Side-chain replacements in a minibinder against a cellobiose-specific PTS IIA component

The target is the cellobiose-specific IIA component of the PTS system from Carnobacteriaceae, possibly a single domain of that protein.

Target sequence: MEDLETIIFDIIIHSGNARALAYDALEKARSGEYKEIDRLMNECKEEMTLAHNTQTKLVQDEVRGEDVKISLLLIHAQDQLMTSMTEQTLIQQMIEMQKEINTLRE

Starting binder sequence: SEEEEARARARARVQRAIGILGSTARWIKRTLGADSPEAKRLVRKAIKAGKKYARSQLKGEDLEEAEEEIEETLLQ

A model of the two together, with the target as the first chain:
């Protein structure tokens, strides 16, 4: 049984790792190392799932009647999760665009 | 070797987590004041979460080094 603040930092860690992995994958697309992209984006999705599951656990605890205190730190963690999800989606599109650019510059 | 590559990837994951937590700790200290009891308590919780993550990724000397780095970085 983890306290709320430990859960908050877990969300921050996993969201941040996911974001970093997506940016790493974009750099691999720029250099034409396409095989590494799949590994990096899969790892990104795994980290995002861990962050989302952690947030889901808080909702479940609240429904079960546990006192889940809303705080600015929790809101900050949610902001990190949402921005990371958005960046993942946009970066996936940027990777596809970069692959097309690479092909045209042959 | 595959074992050496997996170990290197685990170290990289922990290094990223340390950077993330460091940024968060700096934000906490700027927001609440570095000397405030609330800031100190939250930074300790961040250290605990970082060490928990490091233990899930690393063993032996790598883990010991990561735990020291977590404390040094977050307590700055």
């Amino acid at each position: 049984m983890e306290d709320l603040e430990t859960i908050i930092f877990d969300i921050i860690i996993h969201s941040g790792n996911a974001r970093a992995l997506a940016y790493d994958a974009l750099e691999k697309a720029r250099s034409g190392e396409y095989k590494e992209i799949d590994r990096l984006m899969n790892e990104c999705k795994e980290e995002m799932t861990l962050a989302h599951n952690t947030q889901t656990k808080l909702v479940q605890d609240e429904v079960r009647g546990e006192d889940v205190k809303i705080s600015l730190l929790l809101i900050h963690a949610q902001d990190q999760l949402m921005t990371s999800m958005t960046e993942q989606t946009l970066i996936q599109q940027m990777i596809e665009m970069q692959k097309e650019i690479n092909t045209l510059r042959e | 070797s595959e074992e050496e590559e997996a170990r290197a990837r685990a170290r990289a994951r922990v290094q990223r987590a340390i950077g993330i937590l460091g940024s968060t700790a700096r934000w906490i200290k700027r927001t609440l004041g570095a000397d405030s009891p609330e800031a100190k308590r939250l930074v300790r919780k961040a250290i605990k979460a970082g060490k928990k993550y490091a233990r899930s990724q690393l063993k032996g000397e790598d883990l010991e080094e990561a735990e020291e780095e977590i404390e040094e970085t977050l307590l700055q």

All structures and binding effects described here are computed predictions, not experimental measurements.

1. Replacing Leu21 with Trp in the binder's first helix is predicted to weaken binding. The leucine packs against the target's Phe9 and Ile13, whereas the mutant cannot be placed on the target with confidence. The indole ring may be too large for this hydrophobic site, and Leu21 stays.

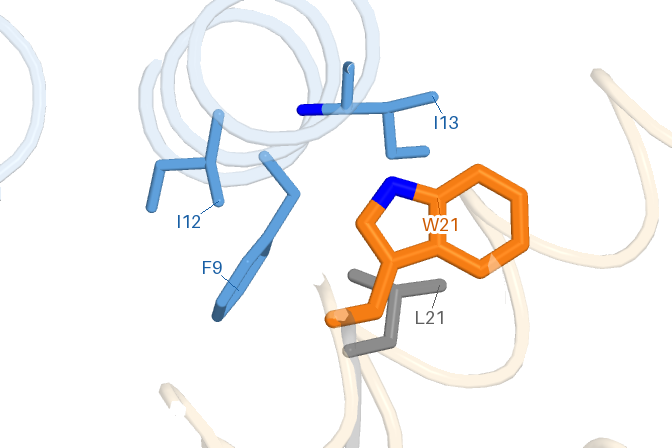
Leu21 to Trp, overlaid on the earlier design's pose near the target's Phe9, Ile12 and Ile13, with the old side chain gray, the new one orange and target residues blue. The close-ups each come from a single predicted structure, whose polar contacts are dashed; some don't hold up in repeat predictions, and the text doesn't count them.

2. Arg9 to Gln, also in the first helix, leaves predicted affinity about the same. The arginine lies against the target's Arg39, bringing two positive charges together. Glutamine keeps the packing and forms a hydrogen bond instead, but this apparently friendlier pairing brings no advantage and is not adopted.

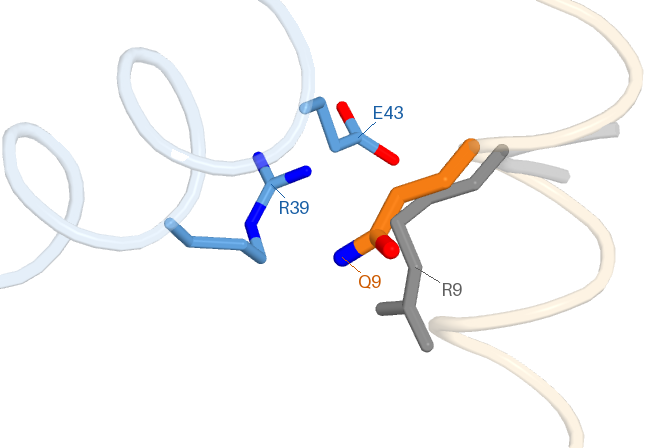
Arg9 to Gln beside the target's Arg39 and Glu43.

3. With Arg13 to Lys in the first helix, the binder is predicted to bind about as well as before. Arginine forms a salt bridge with the target's Glu43, while lysine only grazes Asn17, Glu43 and Glu47. Arg13 is retained, although this particular bridge seems dispensable.

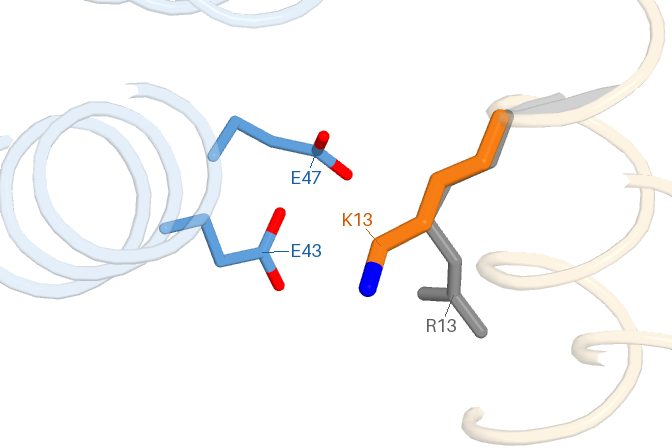
Arg13 to Lys beside the target's Glu43 and Glu47.

4. A mutant combining Arg16 to Tyr in the first helix with Ala46 to Tyr in the second is less likely to bind, by the model. Originally Arg16 rests on the target's Leu21, and Ala46 on its Phe9. With both tyrosines present, no reliable binding arrangement emerges. Either ring might crowd the interface, but their effects cannot be separated, and both are discarded.

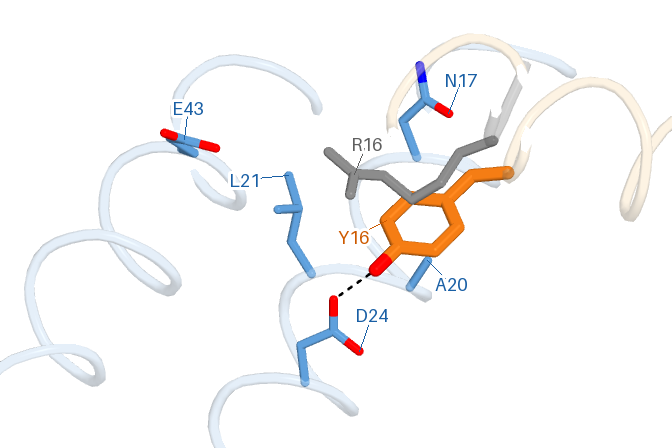
Arg16 to Tyr among the target's Asn17, Ala20, Leu21, Asp24 and Glu43.

5. Thr24 to Glu, in the first helix, is predicted to strengthen binding. Threonine packs on the target's Phe9, whereas the longer glutamate lies against Ile12 and His76 and hydrogen-bonds to the histidine. Elsewhere, the binder's Lys48 gains contact with the target's Thr6, and Lys52 packs against Glu2 and Asp10, though Ile20 loses contact with Ile12. Glutamate probably suits the site by offering both a short carbon chain for packing and a polar tip. This mutant becomes the best design so far.

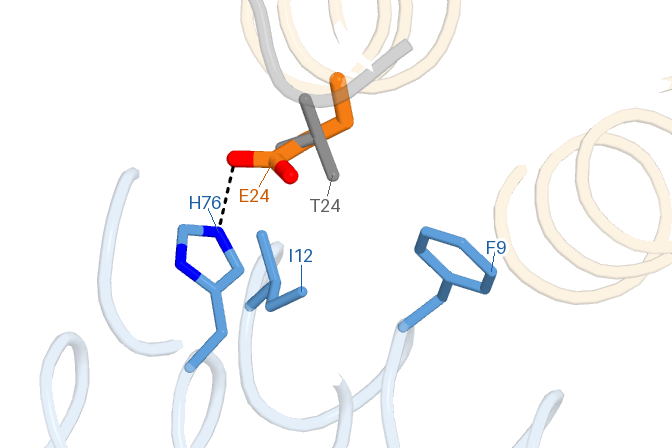
Thr24 to Glu near the target's Phe9, Ile12 and His76.

6. Predicted affinity is higher with Arg9 to Asn. In the best design so far, Arg9 forms a salt bridge with the target's Glu43 but still presses against the like-charged Arg39. Asparagine scarcely reaches either. Since neutral glutamine did not help earlier, charge removal alone is an unlikely explanation, and shortness may matter too. Asn9 is carried forward.

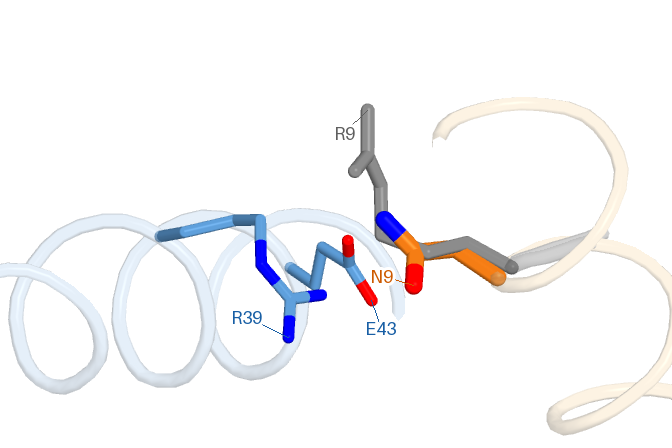
Arg9 to Asn beside the target's Arg39 and Glu43.

7. Trp27 to Met in the first helix, together with Lys52 to Asn in the second, gives a mutant predicted to bind better. Tryptophan packs on the target's His76, which methionine only brushes. Position 52 trades a salt bridge with the target's Asp10 for a hydrogen bond to Glu2, and the binder's Lys48 gains a salt bridge with that same glutamate. Neither replacement can be credited individually, and both are kept.

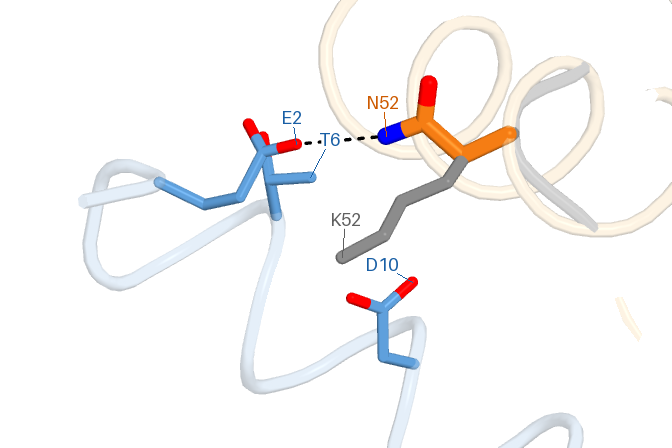
Lys52 to Asn near the target's Glu2, Thr6 and Asp10.

8. Glu38 to Lys, in the second helix, makes no appreciable difference to predicted binding. Neither side chain has a lasting contact with the target, which probably explains why even a reversal of charge is tolerated. Glu38 remains.

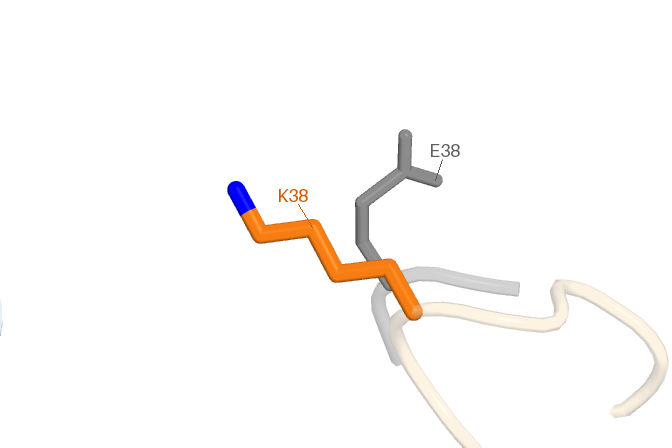
Glu38 to Lys, with no target residue near enough to be drawn.

9. After Asp35 to Glu, in the loop between those helices, the binder is about as likely to bind, by the model. The replacement preserves the charge and adds one methylene group at a position that makes no steady contact with the target in either form. It is not taken forward.

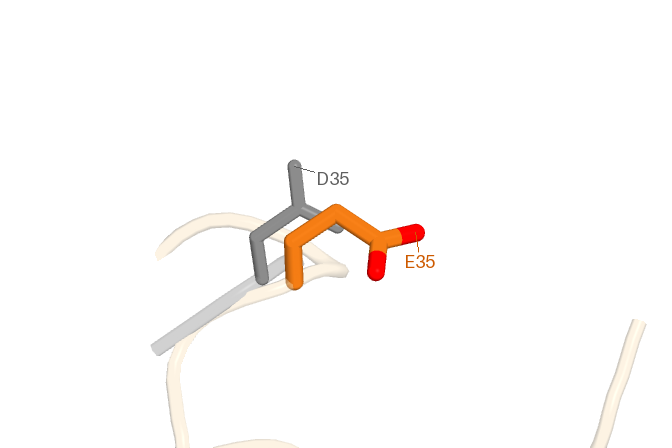
Asp35 to Glu, with no target residue within drawing range.

10. The mutant carrying Ala46 to Met is predicted to bind worse. Both side chains pack on the target's Phe9, and the binder's Arg16 even gains a hydrogen bond to the target's Asn17. The contacts do not explain the decline, though methionine may need more room than is available against the ring. Ala46 stays.

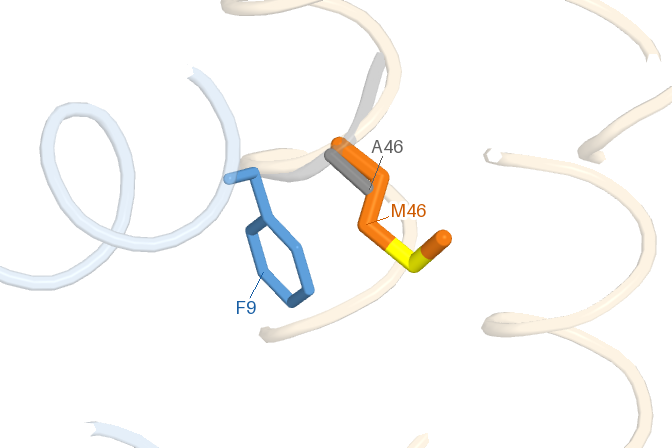
Ala46 to Met against the target's Phe9.

11. Ile28 to Trp, in the first helix, is predicted to weaken binding greatly. Isoleucine packs on the target's Phe9. Tryptophan does so too and also reaches Leu73, while the binder's Arg16 picks up contact with the target's Leu21. However, the binder's Leu21 loses its packing on Phe9, Leu42 its packing on Glu5, and Lys48 its salt bridge with Glu2. The large ring plausibly dislodges contacts on both helices, and Ile28 is retained.

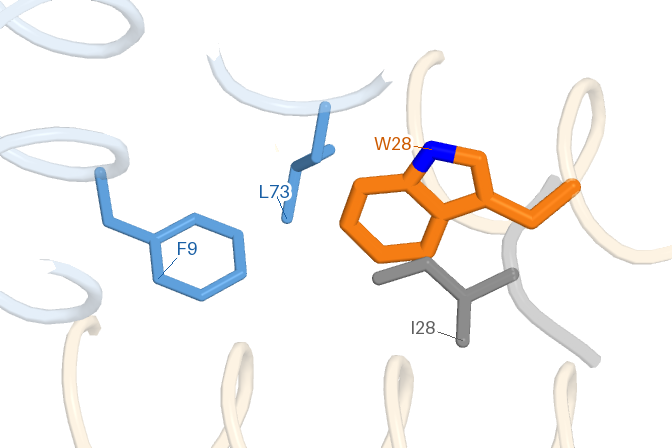
Ile28 to Trp near the target's Phe9 and Leu73.

12. For Ala46 to Ile, predicted affinity is much lower. Position 46 still touches the target's Phe9, but the binder's Ile20 and Leu21 part from the target's Ile12 and Phe9, respectively, and the bridge from Lys48 to Glu2 disappears. Together with the methionine and tyrosine mutants, this suggests little space here, with branching near the backbone perhaps especially hard to accommodate. Alanine is again kept.

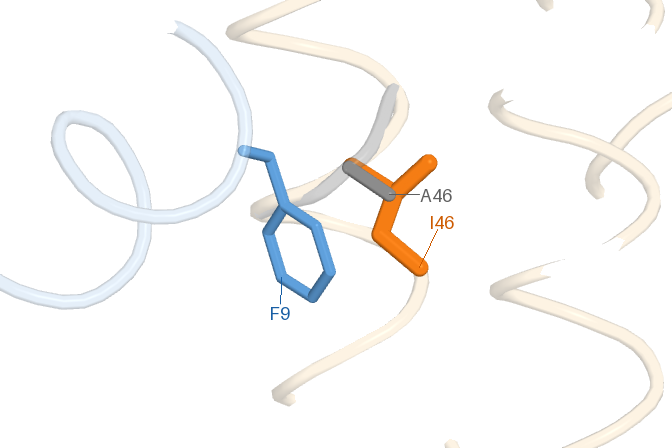
Ala46 to Ile against the target's Phe9.

13. Ala25 to Ile, in the first helix, makes the binder more likely to bind, by the model. Neither residue steadily contacts the target, but the binder's Leu42 now packs on the target's Phe9. The benefit may be indirect, with the larger side chain adjusting how the helices sit around that ring. This mutant is now the best design so far.

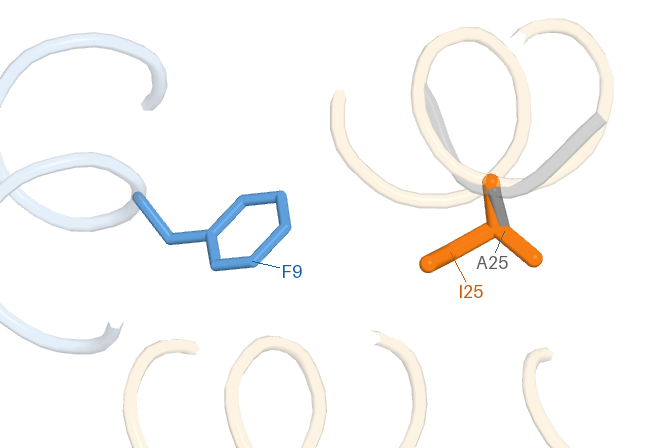
Ala25 to Ile near the target's Phe9.

14. With Asn9 to Gln, the binder is predicted to bind worse. Asparagine stays almost clear of the target's Arg39 and Glu43, while glutamine packs on Arg39 and hydrogen-bonds to it. Both longer residues tried here lean on Arg39 and fare worse than asparagine, suggesting that close contact is unhelpful even when the chemistry looks complementary. Asn9 remains.

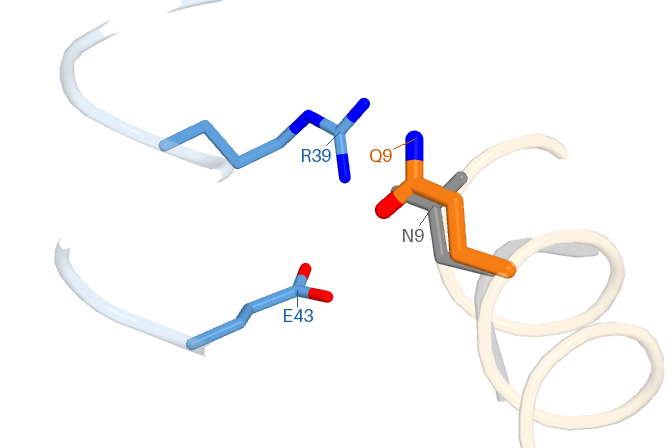
Asn9 to Gln beside the target's Arg39 and Glu43.

15. Glu24 to Leu is predicted to weaken binding sharply. Leucine packs on the target's Phe9, giving up glutamate's contacts with Ile12 and His76, including the hydrogen bond. The binder's Ile28 and Leu42 both lose Phe9, and Ile20 loses the target's Asn17, although Arg16 gains a hydrogen bond to it. Leucine seems to compete for an already well-covered ring while abandoning the histidine, so Glu24 stays.

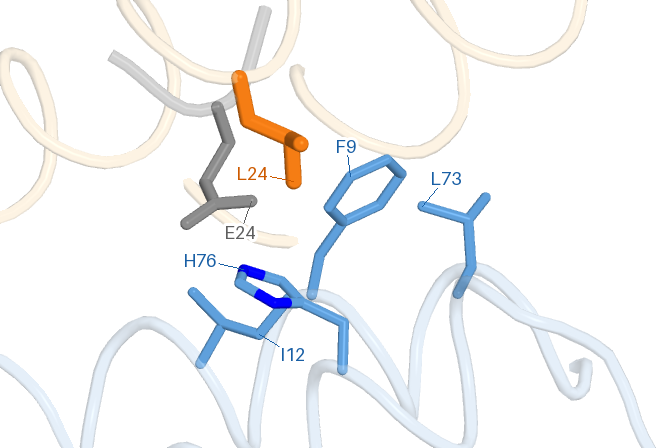
Glu24 to Leu among the target's Phe9, Ile12, Leu73 and His76.

16. Predicted affinity is essentially unchanged by Asn52 to Arg. In place of asparagine's hydrogen bond to the target's Glu2, arginine packs on Glu2 and forms salt bridges with it and Asp10. The binder's Lys48 also gains a bridge to the target's Asp3. Competition from water may limit the value of these charge pairs, and Asn52 is retained.

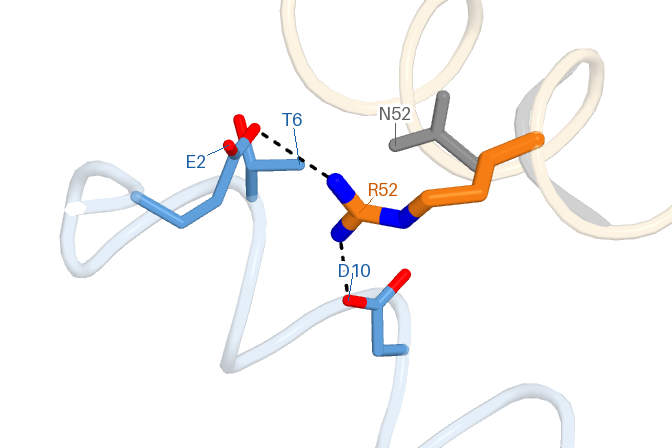
Asn52 to Arg near the target's Glu2, Thr6 and Asp10.

17. Returning Glu24 to Thr yields a mutant that is less likely to bind, by the model. Threonine again packs on the target's Phe9 instead of engaging Ile12 and His76. The binder's Ile25 gains contact with Phe9, while Leu42 loses the target's Leu73. The reversal supports the inference that reaching Ile12 and His76 is valuable, and glutamate is kept.

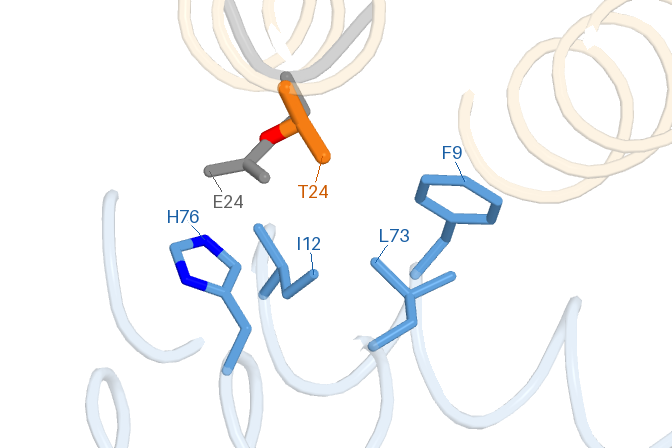
Glu24 to Thr among the target's Phe9, Ile12, Leu73 and His76.

The best design overall is mutant 13, which carries Arg9 to Asn, Thr24 to Glu, Ala25 to Ile, Trp27 to Met and Lys52 to Asn. It is predicted to bind far better than the starting binder, and its interface is modelled with confidence.

Final binder sequence: SEEEEARANARARVQRAIGILGSEIRMIKRTLGADSPEAKRLVRKAIKAGKNYARSQLKGEDLEEAEEEIEETLLQ

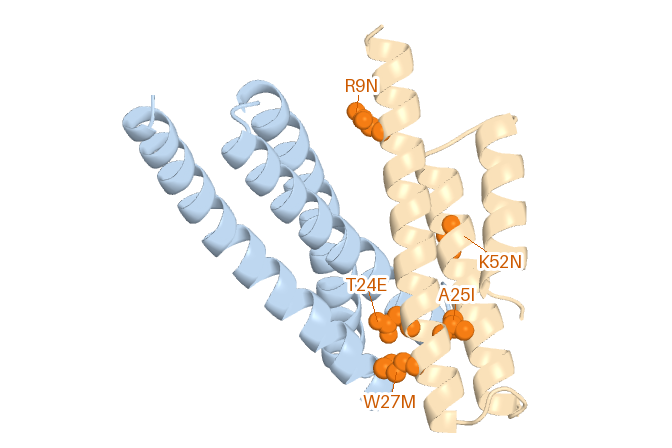
The whole final complex, with the target pale blue, the binder pale orange and side chains that differ from the start as orange spheres.

Against this target, the predictions favor a closely fitted hydrophobic surface around its Phe9, supplied by the binder's Leu21, Ile28, Leu42, Ala46 and Ala49 and the carbon chain of Lys45. Positions 21 and 28 suit medium aliphatic side chains, 46 suits a small one, and isoleucine at 25 appears to help indirectly. Beside this patch, the preferred residue at 24 is glutamate, which packs on the target's Ile12 and hydrogen-bonds to His76. At position 9, a short, neutral asparagine that stays nearly clear of the target's Arg39 does best.

The modelled interface also includes the binder's Ile20 on the target's Ile12, Gly16 and Asn17, and Tyr53 on Ile13, His14, Asn17 and Glu47, though neither position is varied here. The binder's Arg13, Arg41, Lys45 and Lys48 pair with the target's Glu43, Glu5, Asp3 and Glu2, respectively, but additional salt bridges from position 52 bring no predicted gain. The predictions argue against tryptophan at 21 or 28, enlarging Ala46, longer side chains at 9, and exchanging Glu24 for a residue that turns toward the target's Phe9 and leaves His76 behind.